This site poses a mixed chemical problem: a binder must cover a nonpolar patch of proline and valine while also satisfying an arginine on a neighbouring strand and glutamates on a helix. The target is a PemK/MazF family toxin from a type II toxin-antitoxin system of a Deltaproteobacteria bacterium, and the binder is a 116-residue nanobody.

Target sequence: MPVGVPRRWHVYVVDREPRVGTKPGKQRPCLAIQPVEFGEAGLRSTVVLPTTTRLVRGEAFPLRVRVPAGVCRLAKDSDILIDQILARDNDLFRKDLGILPEGLQQEVRSALTEFLDLA

Starting nanobody: EVQLQASGGGLVQAGGSLRLSCAASRSIDSLRTMGWYRQAPGKQRELVASIYSNGVLDYPDSVKGRFAISRDNAENTVYLQMNSLKPEDTAVYYCNTRDRSQRLFWGQGTQVTVSS

Predicted complex (target, then binder):
Amino acid sequence: MPVGVPRRWHVYVVDREPRVGTKPGKQRPCLAIQPVEFGEAGLRSTVVLPTTTRLVRGEAFPLRVRVPAGVCRLAKDSDILIDQILARDNDLFRKDLGILPEGLQQEVRSALTEFLDLA
Amino acid sequence: EVQLQASGGGLVQAGGSLRLSCAASRSIDSLRTMGWYRQAPGKQRELVASIYSNGVLDYPDSVKGRFAISRDNAENTVYLQMNSLKPEDTAVYYCNTRDRSQRLFWGQGTQVTVSS
């Protein structure tokens, strides 16, 4: 069952591609960054940032925000990929893993602002 | 490189209190976050409390109002005060830190056991 309208700052298990026949889609945890009001008003897609467990060494700001294992039910230390902004159909959202802690929300805001030159 | 030493675990009756300590091998002023996590047998590790260099505090609802994280910069130590303990709080507690380069360092765990 889909999770309904995805909520901002929640991490979800999201299929990367629509399912075709019996072929399973690839899934990854993604952070929803779109205010919920747009989905409540009828927008059928949600903007997300994917995560990866392929961690990099050294300076990662603003391209990555590192999330320790145990946050949002993530099994491994992960990076939120700031530069990989994606829109996904709401029907691809499978499971809500929980809300990102406020301190990490602030870091993501700062990273997006810096990367996209929005200040 | 940051070395973390967690201590203060033990056995306590439900309703009791414990204070965990996490001593860092370098100045905690230079670190972005310090946090406490716990893992019970057969369960995933979960965030319990974090403190950010800008003063932001994070707690999950399961411990909010009962646990308090604090820091002592002079001692390079972060504390977790745990009050009104429940058997569900039984777990190995780990501290971690994230530095300015996003590197994560985990300490050894300390066992907390809450008896009914």

Numbering runs sequentially along each chain and follows no antibody scheme. Every effect described here comes from comparing predicted interfaces, so structures and outcomes alike are computed, not measured.

At the start, the binder's framework residues Y37, L47 and W106 meet the target loop running from P68 to V71. Of the binder's variable loops, CDR2 faces the target helix beginning at E102, and CDR3 gathers around target R66.

## Trial 1: S50→Y, Y52→F, R98→K, S101→T

As a variant of the starting design, this combination is predicted to be a stronger binder, and it becomes the working design. Binder S50 has no steady contact, whereas Y50 reaches target G103 and L104. Binder F52 stays on target G103, gives up a hydrogen bond to the backbone of target L104 and meets target E107.

Binder K98 keeps arginine's salt bridge to target E107 and adds a hydrogen bond to the backbone of target R66, while binder T101 settles against target E59. Added packing and hydrogen bonding may both help, but this trial cannot apportion the credit.

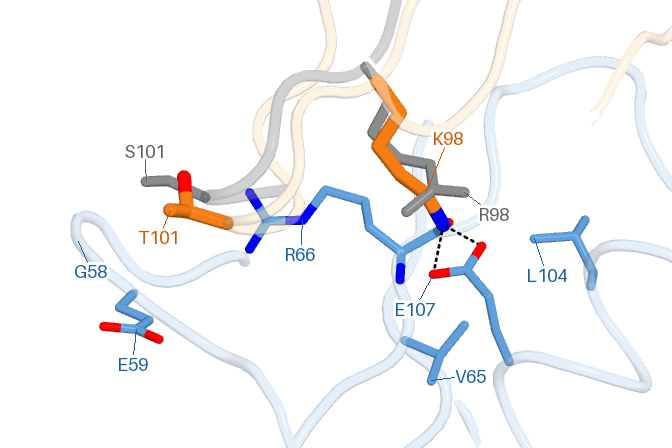
R98→K and S101→T near target E59, R66 and E107, with old side chains gray, new ones orange and target residues blue. The close-ups each come from a single predicted structure, whose polar contacts are dashed; the text counts only contacts that most of the models share.

## Trial 2: L104→Y

Once L104→Y is in the binder's sequence, predicted affinity is far lower. The leucine lies against target R66, P68 and D77, but the tyrosine variant cannot be placed reliably on the target. A long, rigid ring may be too much for this space.

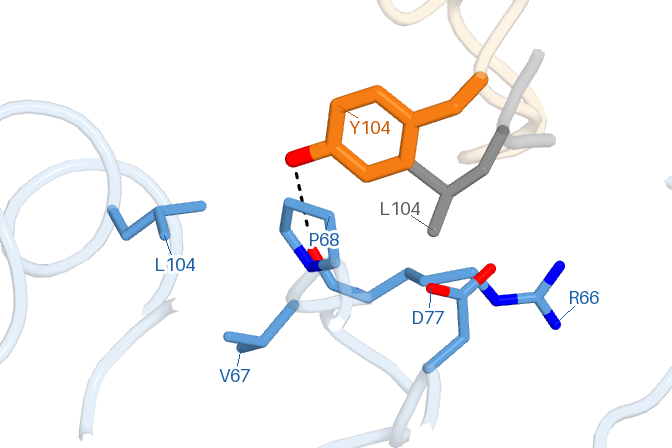
Binder L104→Y among target R66, V67, P68 and D77.

## Trial 3: N54→H

In the N54→H variant, the binder's modelled hold on the target is far weaker. The asparagine hydrogen-bonds to target Q106. Histidine can also form hydrogen bonds, but its bulk and geometry differ; with no dependable structure for the variant, a misfit is only a guess.

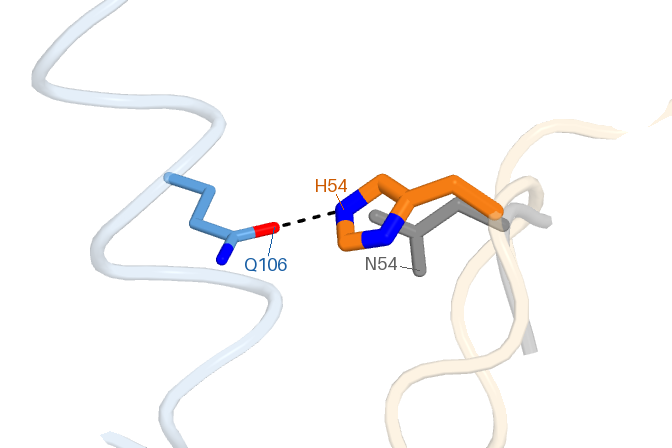
N54→H beside target Q106.

## Trial 4: R32→I

For R32→I, the computed result is a gain in binding over the working design, and the substitution is carried forward. In CDR1, arginine only grazes target E107, whereas isoleucine rests against it. A compact side chain on the glutamate's carbon stem may be worth more than an opposite charge that never forms a salt bridge.

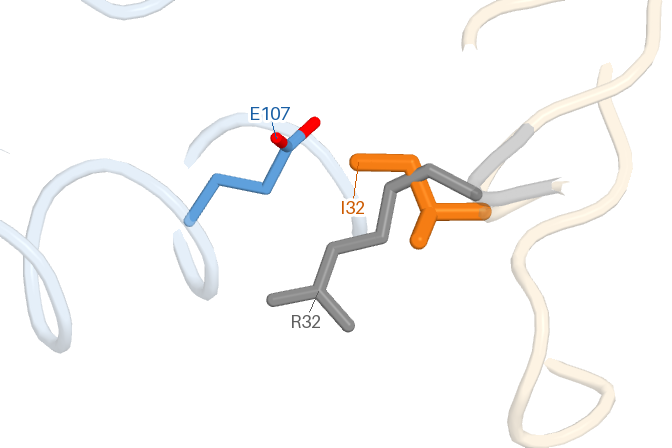
R32→I beside target E107.

## Trial 5: F52→T

Benchmarked against the working design, F52→T ranks higher for predicted binding and is kept. The phenylalanine lies across target G103, Q106 and E107, while threonine just brushes G103, and binder N54 loses its hydrogen bond to target Q106. These contacts do not explain the gain.

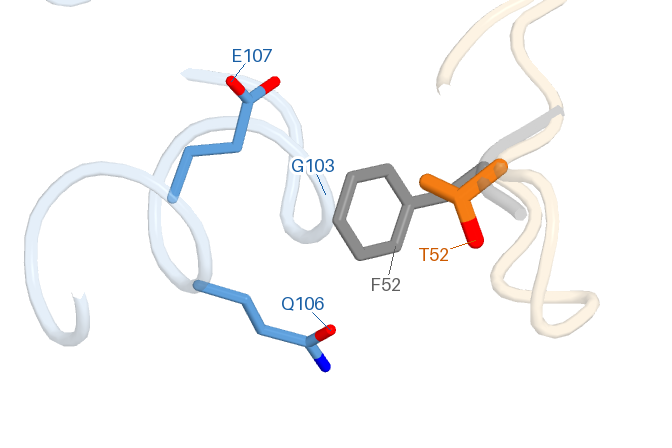
F52→T facing target G103, Q106 and E107.

## Trial 6: Y50→R, D58→L, N96→F, L104→H

This variant is predicted to be a far weaker binder, and it has no reliable placement. In the working design, binder Y50 and D58 meet target P101, D58 also hydrogen-bonds to the backbone of target E102, and binder N96 and L104 touch target P68. Both patches are altered together, so no single substitution can be blamed.

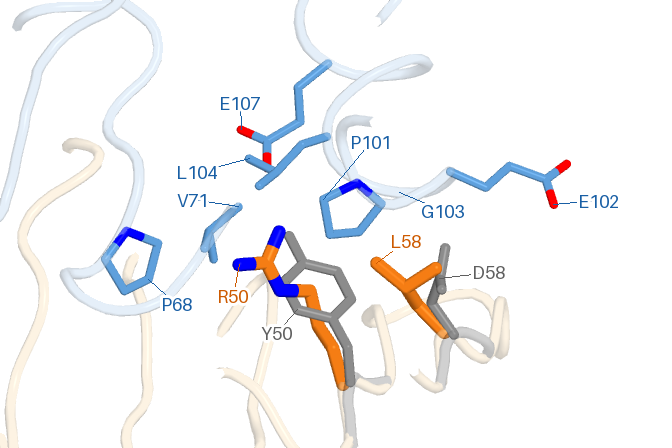
Y50→R and D58→L near target P101, E102 and L104, with the variant laid onto the earlier design's pose.

## Trial 7: I32→Y, T33→Y, N96→M, T101→V

With these substitutions in the sequence, affinity is expected to be far lower. Binder N96 contacts target P68, while binder I32, T33 and T101 only skim the target in the current model. Two neighbouring tyrosines might crowd CDR1, but there is no trustworthy complex in which to check.

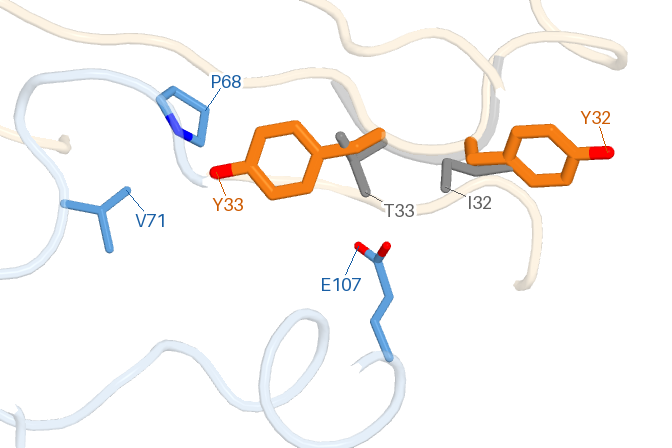
I32→Y and T33→Y with target P68, V71 and E107, superimposed on the earlier pose.

## Trial 8: T52→Y

In the T52→Y variant, the binder's predicted hold is weaker. Restoring the original tyrosine turns a glancing touch on target G103 into packing against G103 and E107, and binder N54 regains its hydrogen bond to target Q106. As in trial 5, the ring makes more contacts yet fares worse, which suggests a cost that the contacts do not reveal.

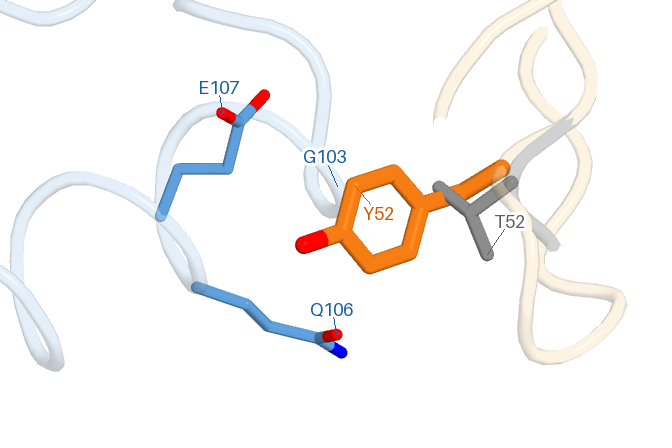
T52→Y facing target G103, Q106 and E107.

## Trial 9: R100→K

For R100→K, computed binding is about level with the working design, which keeps R100. Neither side chain touches the target steadily and both are positively charged, so the interface probably sees little difference.

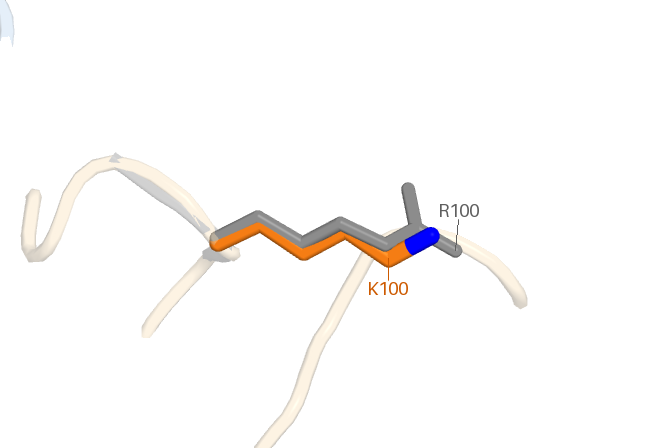
R100→K, with no target residue close enough to be drawn.

## Trial 10: Y50→F, D58→T, N96→S, L104→I

Set against the working design, this variant ranks far lower for predicted binding. Binder F50 and I104 keep their predecessors' partners. However, binder T58 lacks aspartate's hydrogen bond to the backbone of target E102, and binder S96 scarcely reaches target P68. Either loss could matter, and substitutions that look mild can be costly in combination.

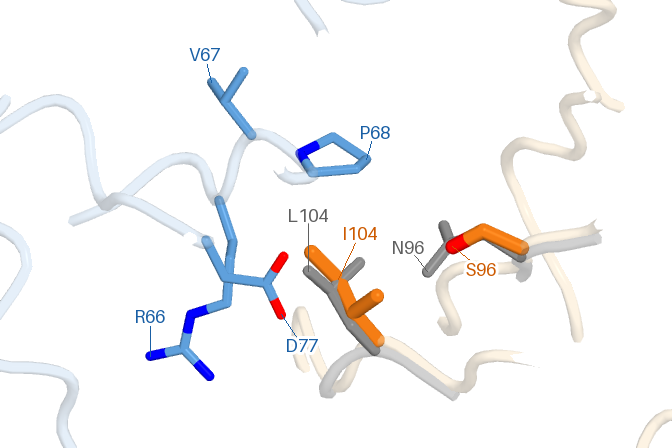
Binder L104→I and N96→S near target R66, P68 and D77.

## Trial 11: N54→G, N96→G, R100→L, L104→F

As a variant of the working design, this set is modelled as a far weaker binder, with no dependable bound structure. Glycine removes the side chain that binder N96 lays on target P68, while phenylalanine enlarges binder L104 beside the same proline. These are likelier causes than the substitutions at binder N54 and R100, which have little or no contact, though none is isolated here.

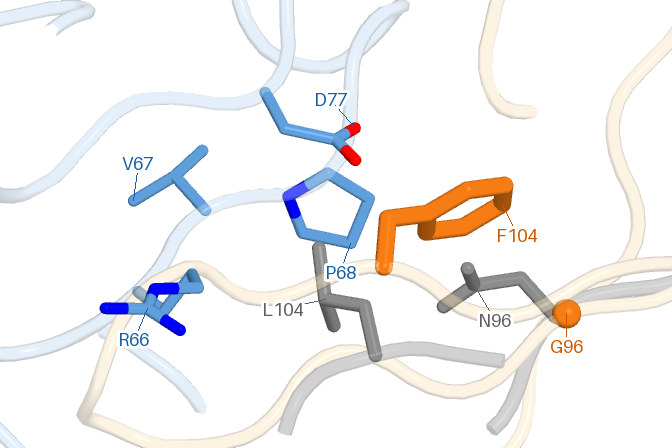
Binder L104→F and N96→G near target R66, P68 and D77, overlaid on the earlier pose.

## Trial 12: K98→R

Once K98→R is in the sequence, predicted affinity is far lower, and the binder's placement becomes uncertain. The lysine rests on target R66, hydrogen-bonds to its backbone and pairs with target E107. Arginine carries the same charge and forms that salt bridge in the starting design, so the difference is probably one of shape: lysine's small tip may serve both partners better than a broad guanidinium group.

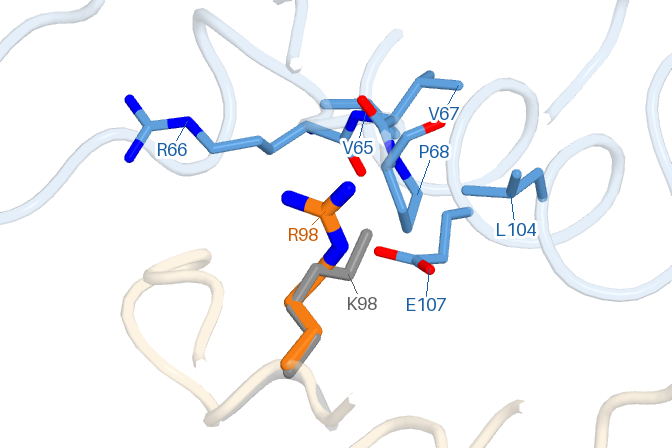
K98→R near target R66 and E107, laid onto the earlier pose.

## Trial 13: I32→R, V56→T, T101→F, R103→I

In this variant, the computed hold on the target is far weaker, and no convincing complex emerges. Binder V56 leans on target E102, while the other three positions make only marginal contact. Undoing the substitution from trial 4 may contribute, but its share is unknown.

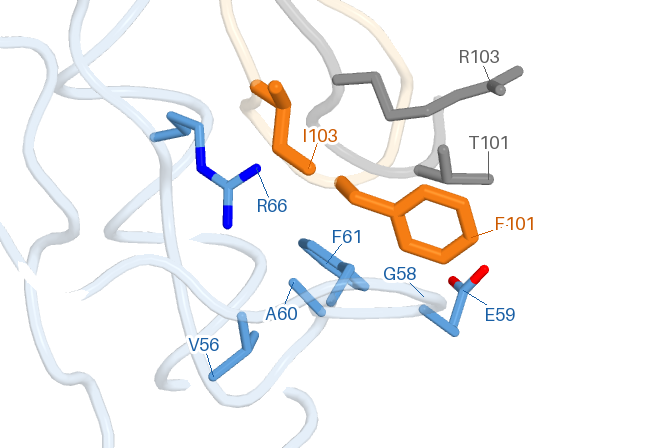
T101→F and R103→I near target E59, A60 and R66, superimposed on the earlier pose.

## Trial 14: Y50→V, N54→Y, V56→S, L104→F

For this combination, the predicted result is a large loss of binding. Shorter side chains replace binder Y50, which covers target P101 and L104, and binder V56, which touches target E102. Rings arrive at binder positions 54 and 104. Gaps and crowding are both plausible, but the modelled arrangement is too uncertain to tell.

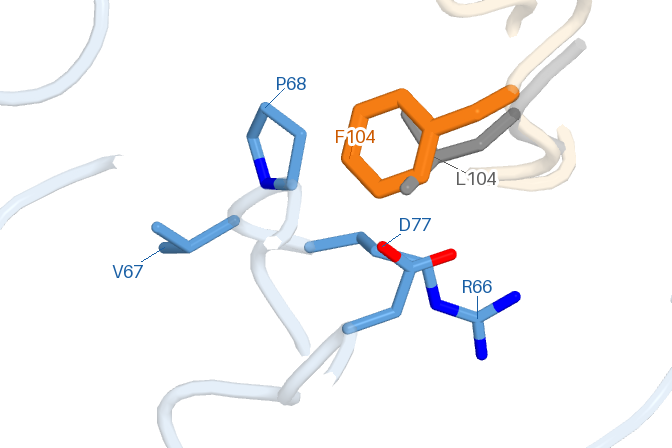
Binder L104→F with target R66, V67, P68 and D77.

## Trial 15: T52→L, N96→Q, Q102→D, L104→M

Compared with the working design, this variant ranks far lower for computed binding and cannot be positioned with confidence. Binder Q102 lies along target A60, V65 and R66 and hydrogen-bonds to R66 and E107. Aspartate is shorter, lacks the amide donor and could repel target E107, although the other substitutions may also contribute.

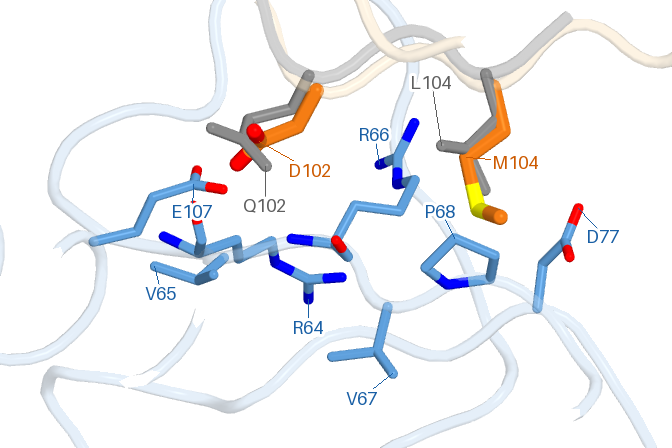
Binder Q102→D and L104→M near target V65, R66, D77 and E107, overlaid on the earlier pose.

## Trial 16: L104→F

On its own, L104→F is predicted to make a far weaker binder. The ring keeps leucine's contacts with target R66, P68 and D77 and adds V67. Its neighbours shift, however: despite some new contacts elsewhere, binder Q102 stops packing against target A60 and R66, and binder W106 leaves target A69. The extra bulk seems to be accommodated at their expense.

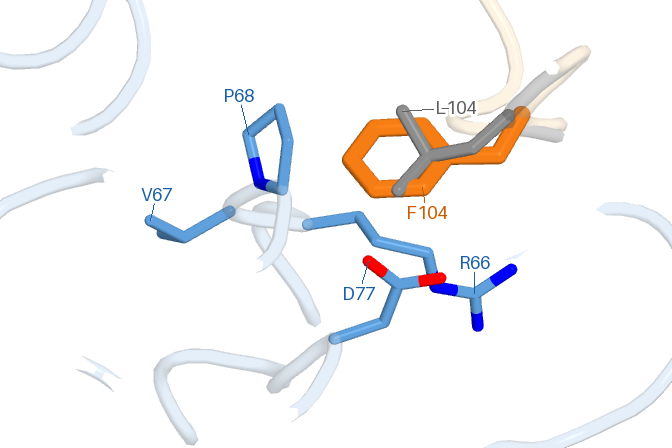
Binder L104→F among target R66, V67, P68 and D77.

## Trial 17: N54→H

With N54→H now made in a design carrying I32 and T52, expected affinity is again far lower, and no reliable complex results. Binder N54 hardly reaches target Q106 at this stage, so losing that hydrogen bond cannot explain both histidine results. Asparagine may instead support the shape of CDR2.

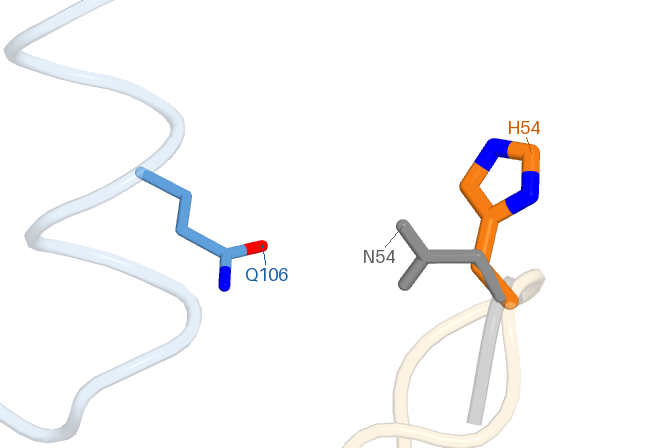
N54→H beside target Q106, laid onto the earlier pose.

## Trial 18: D58→G

In the D58→G variant, the binder's predicted hold is far weaker. Aspartate touches target P101 and hydrogen-bonds to the backbone of target E102; glycine does neither. Binder Y50 picks up a bond to that backbone but loses contact with target L104. The first turn of a helix exposes backbone NH groups, which probably makes a carboxylate a good partner here.

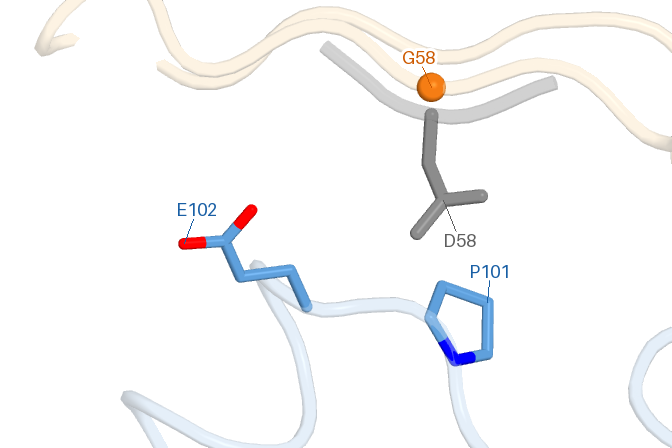
D58→G beside target P101 and E102.

## The final design

The best design overall is the one from trial 5, which carries R32→I, S50→Y, Y52→T, R98→K and S101→T. It is predicted to bind far better than the starting nanobody, and its interface is modelled with confidence.

Final sequence: EVQLQASGGGLVQAGGSLRLSCAASRSIDSLITMGWYRQAPGKQRELVAYITSNGVLDYPDSVKGRFAISRDNAENTVYLQMNSLKPEDTAVYYCNTKDRTQRLFWGQGTQVTVSS

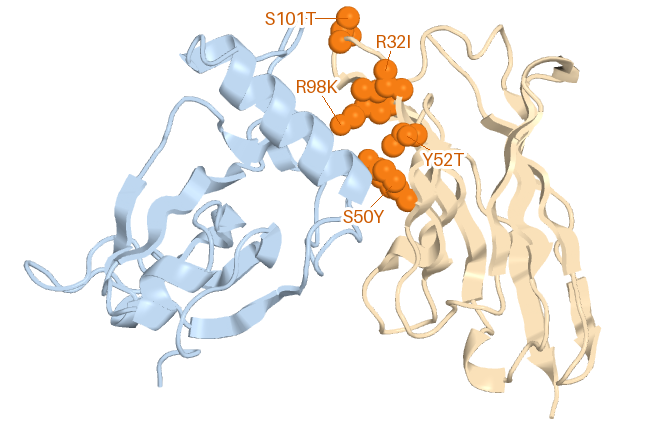
The whole final complex, with the target pale blue, the binder pale orange and side chains that differ from the start as orange spheres.

The predictions favor a binder that engages the target's strand, loop and helix together. In CDR3, they favor lysine at 98 to link the backbone of target R66 with E107, and leucine at 104 against target R66, P68 and D77. In CDR2, they favor aspartate at 58 at the start of the target helix, threonine over an aromatic ring at 52, and asparagine over histidine at 54. In CDR1, isoleucine is preferred to arginine at 32.

The ring of binder Y50, the small nonpolar V56 and the amides of N96 and Q102 also carry the interface, although they are only ever changed alongside other residues. Binder Y37, L47 and W106 hold the target's P68 loop and are never varied.

The predictions argue against rings at binder position 104, arginine at 98 and stripping the side chain from 58. They also caution against adding bulk simply to gain contacts, since at both 52 and 104 a smaller side chain touches fewer target residues and is predicted to bind better.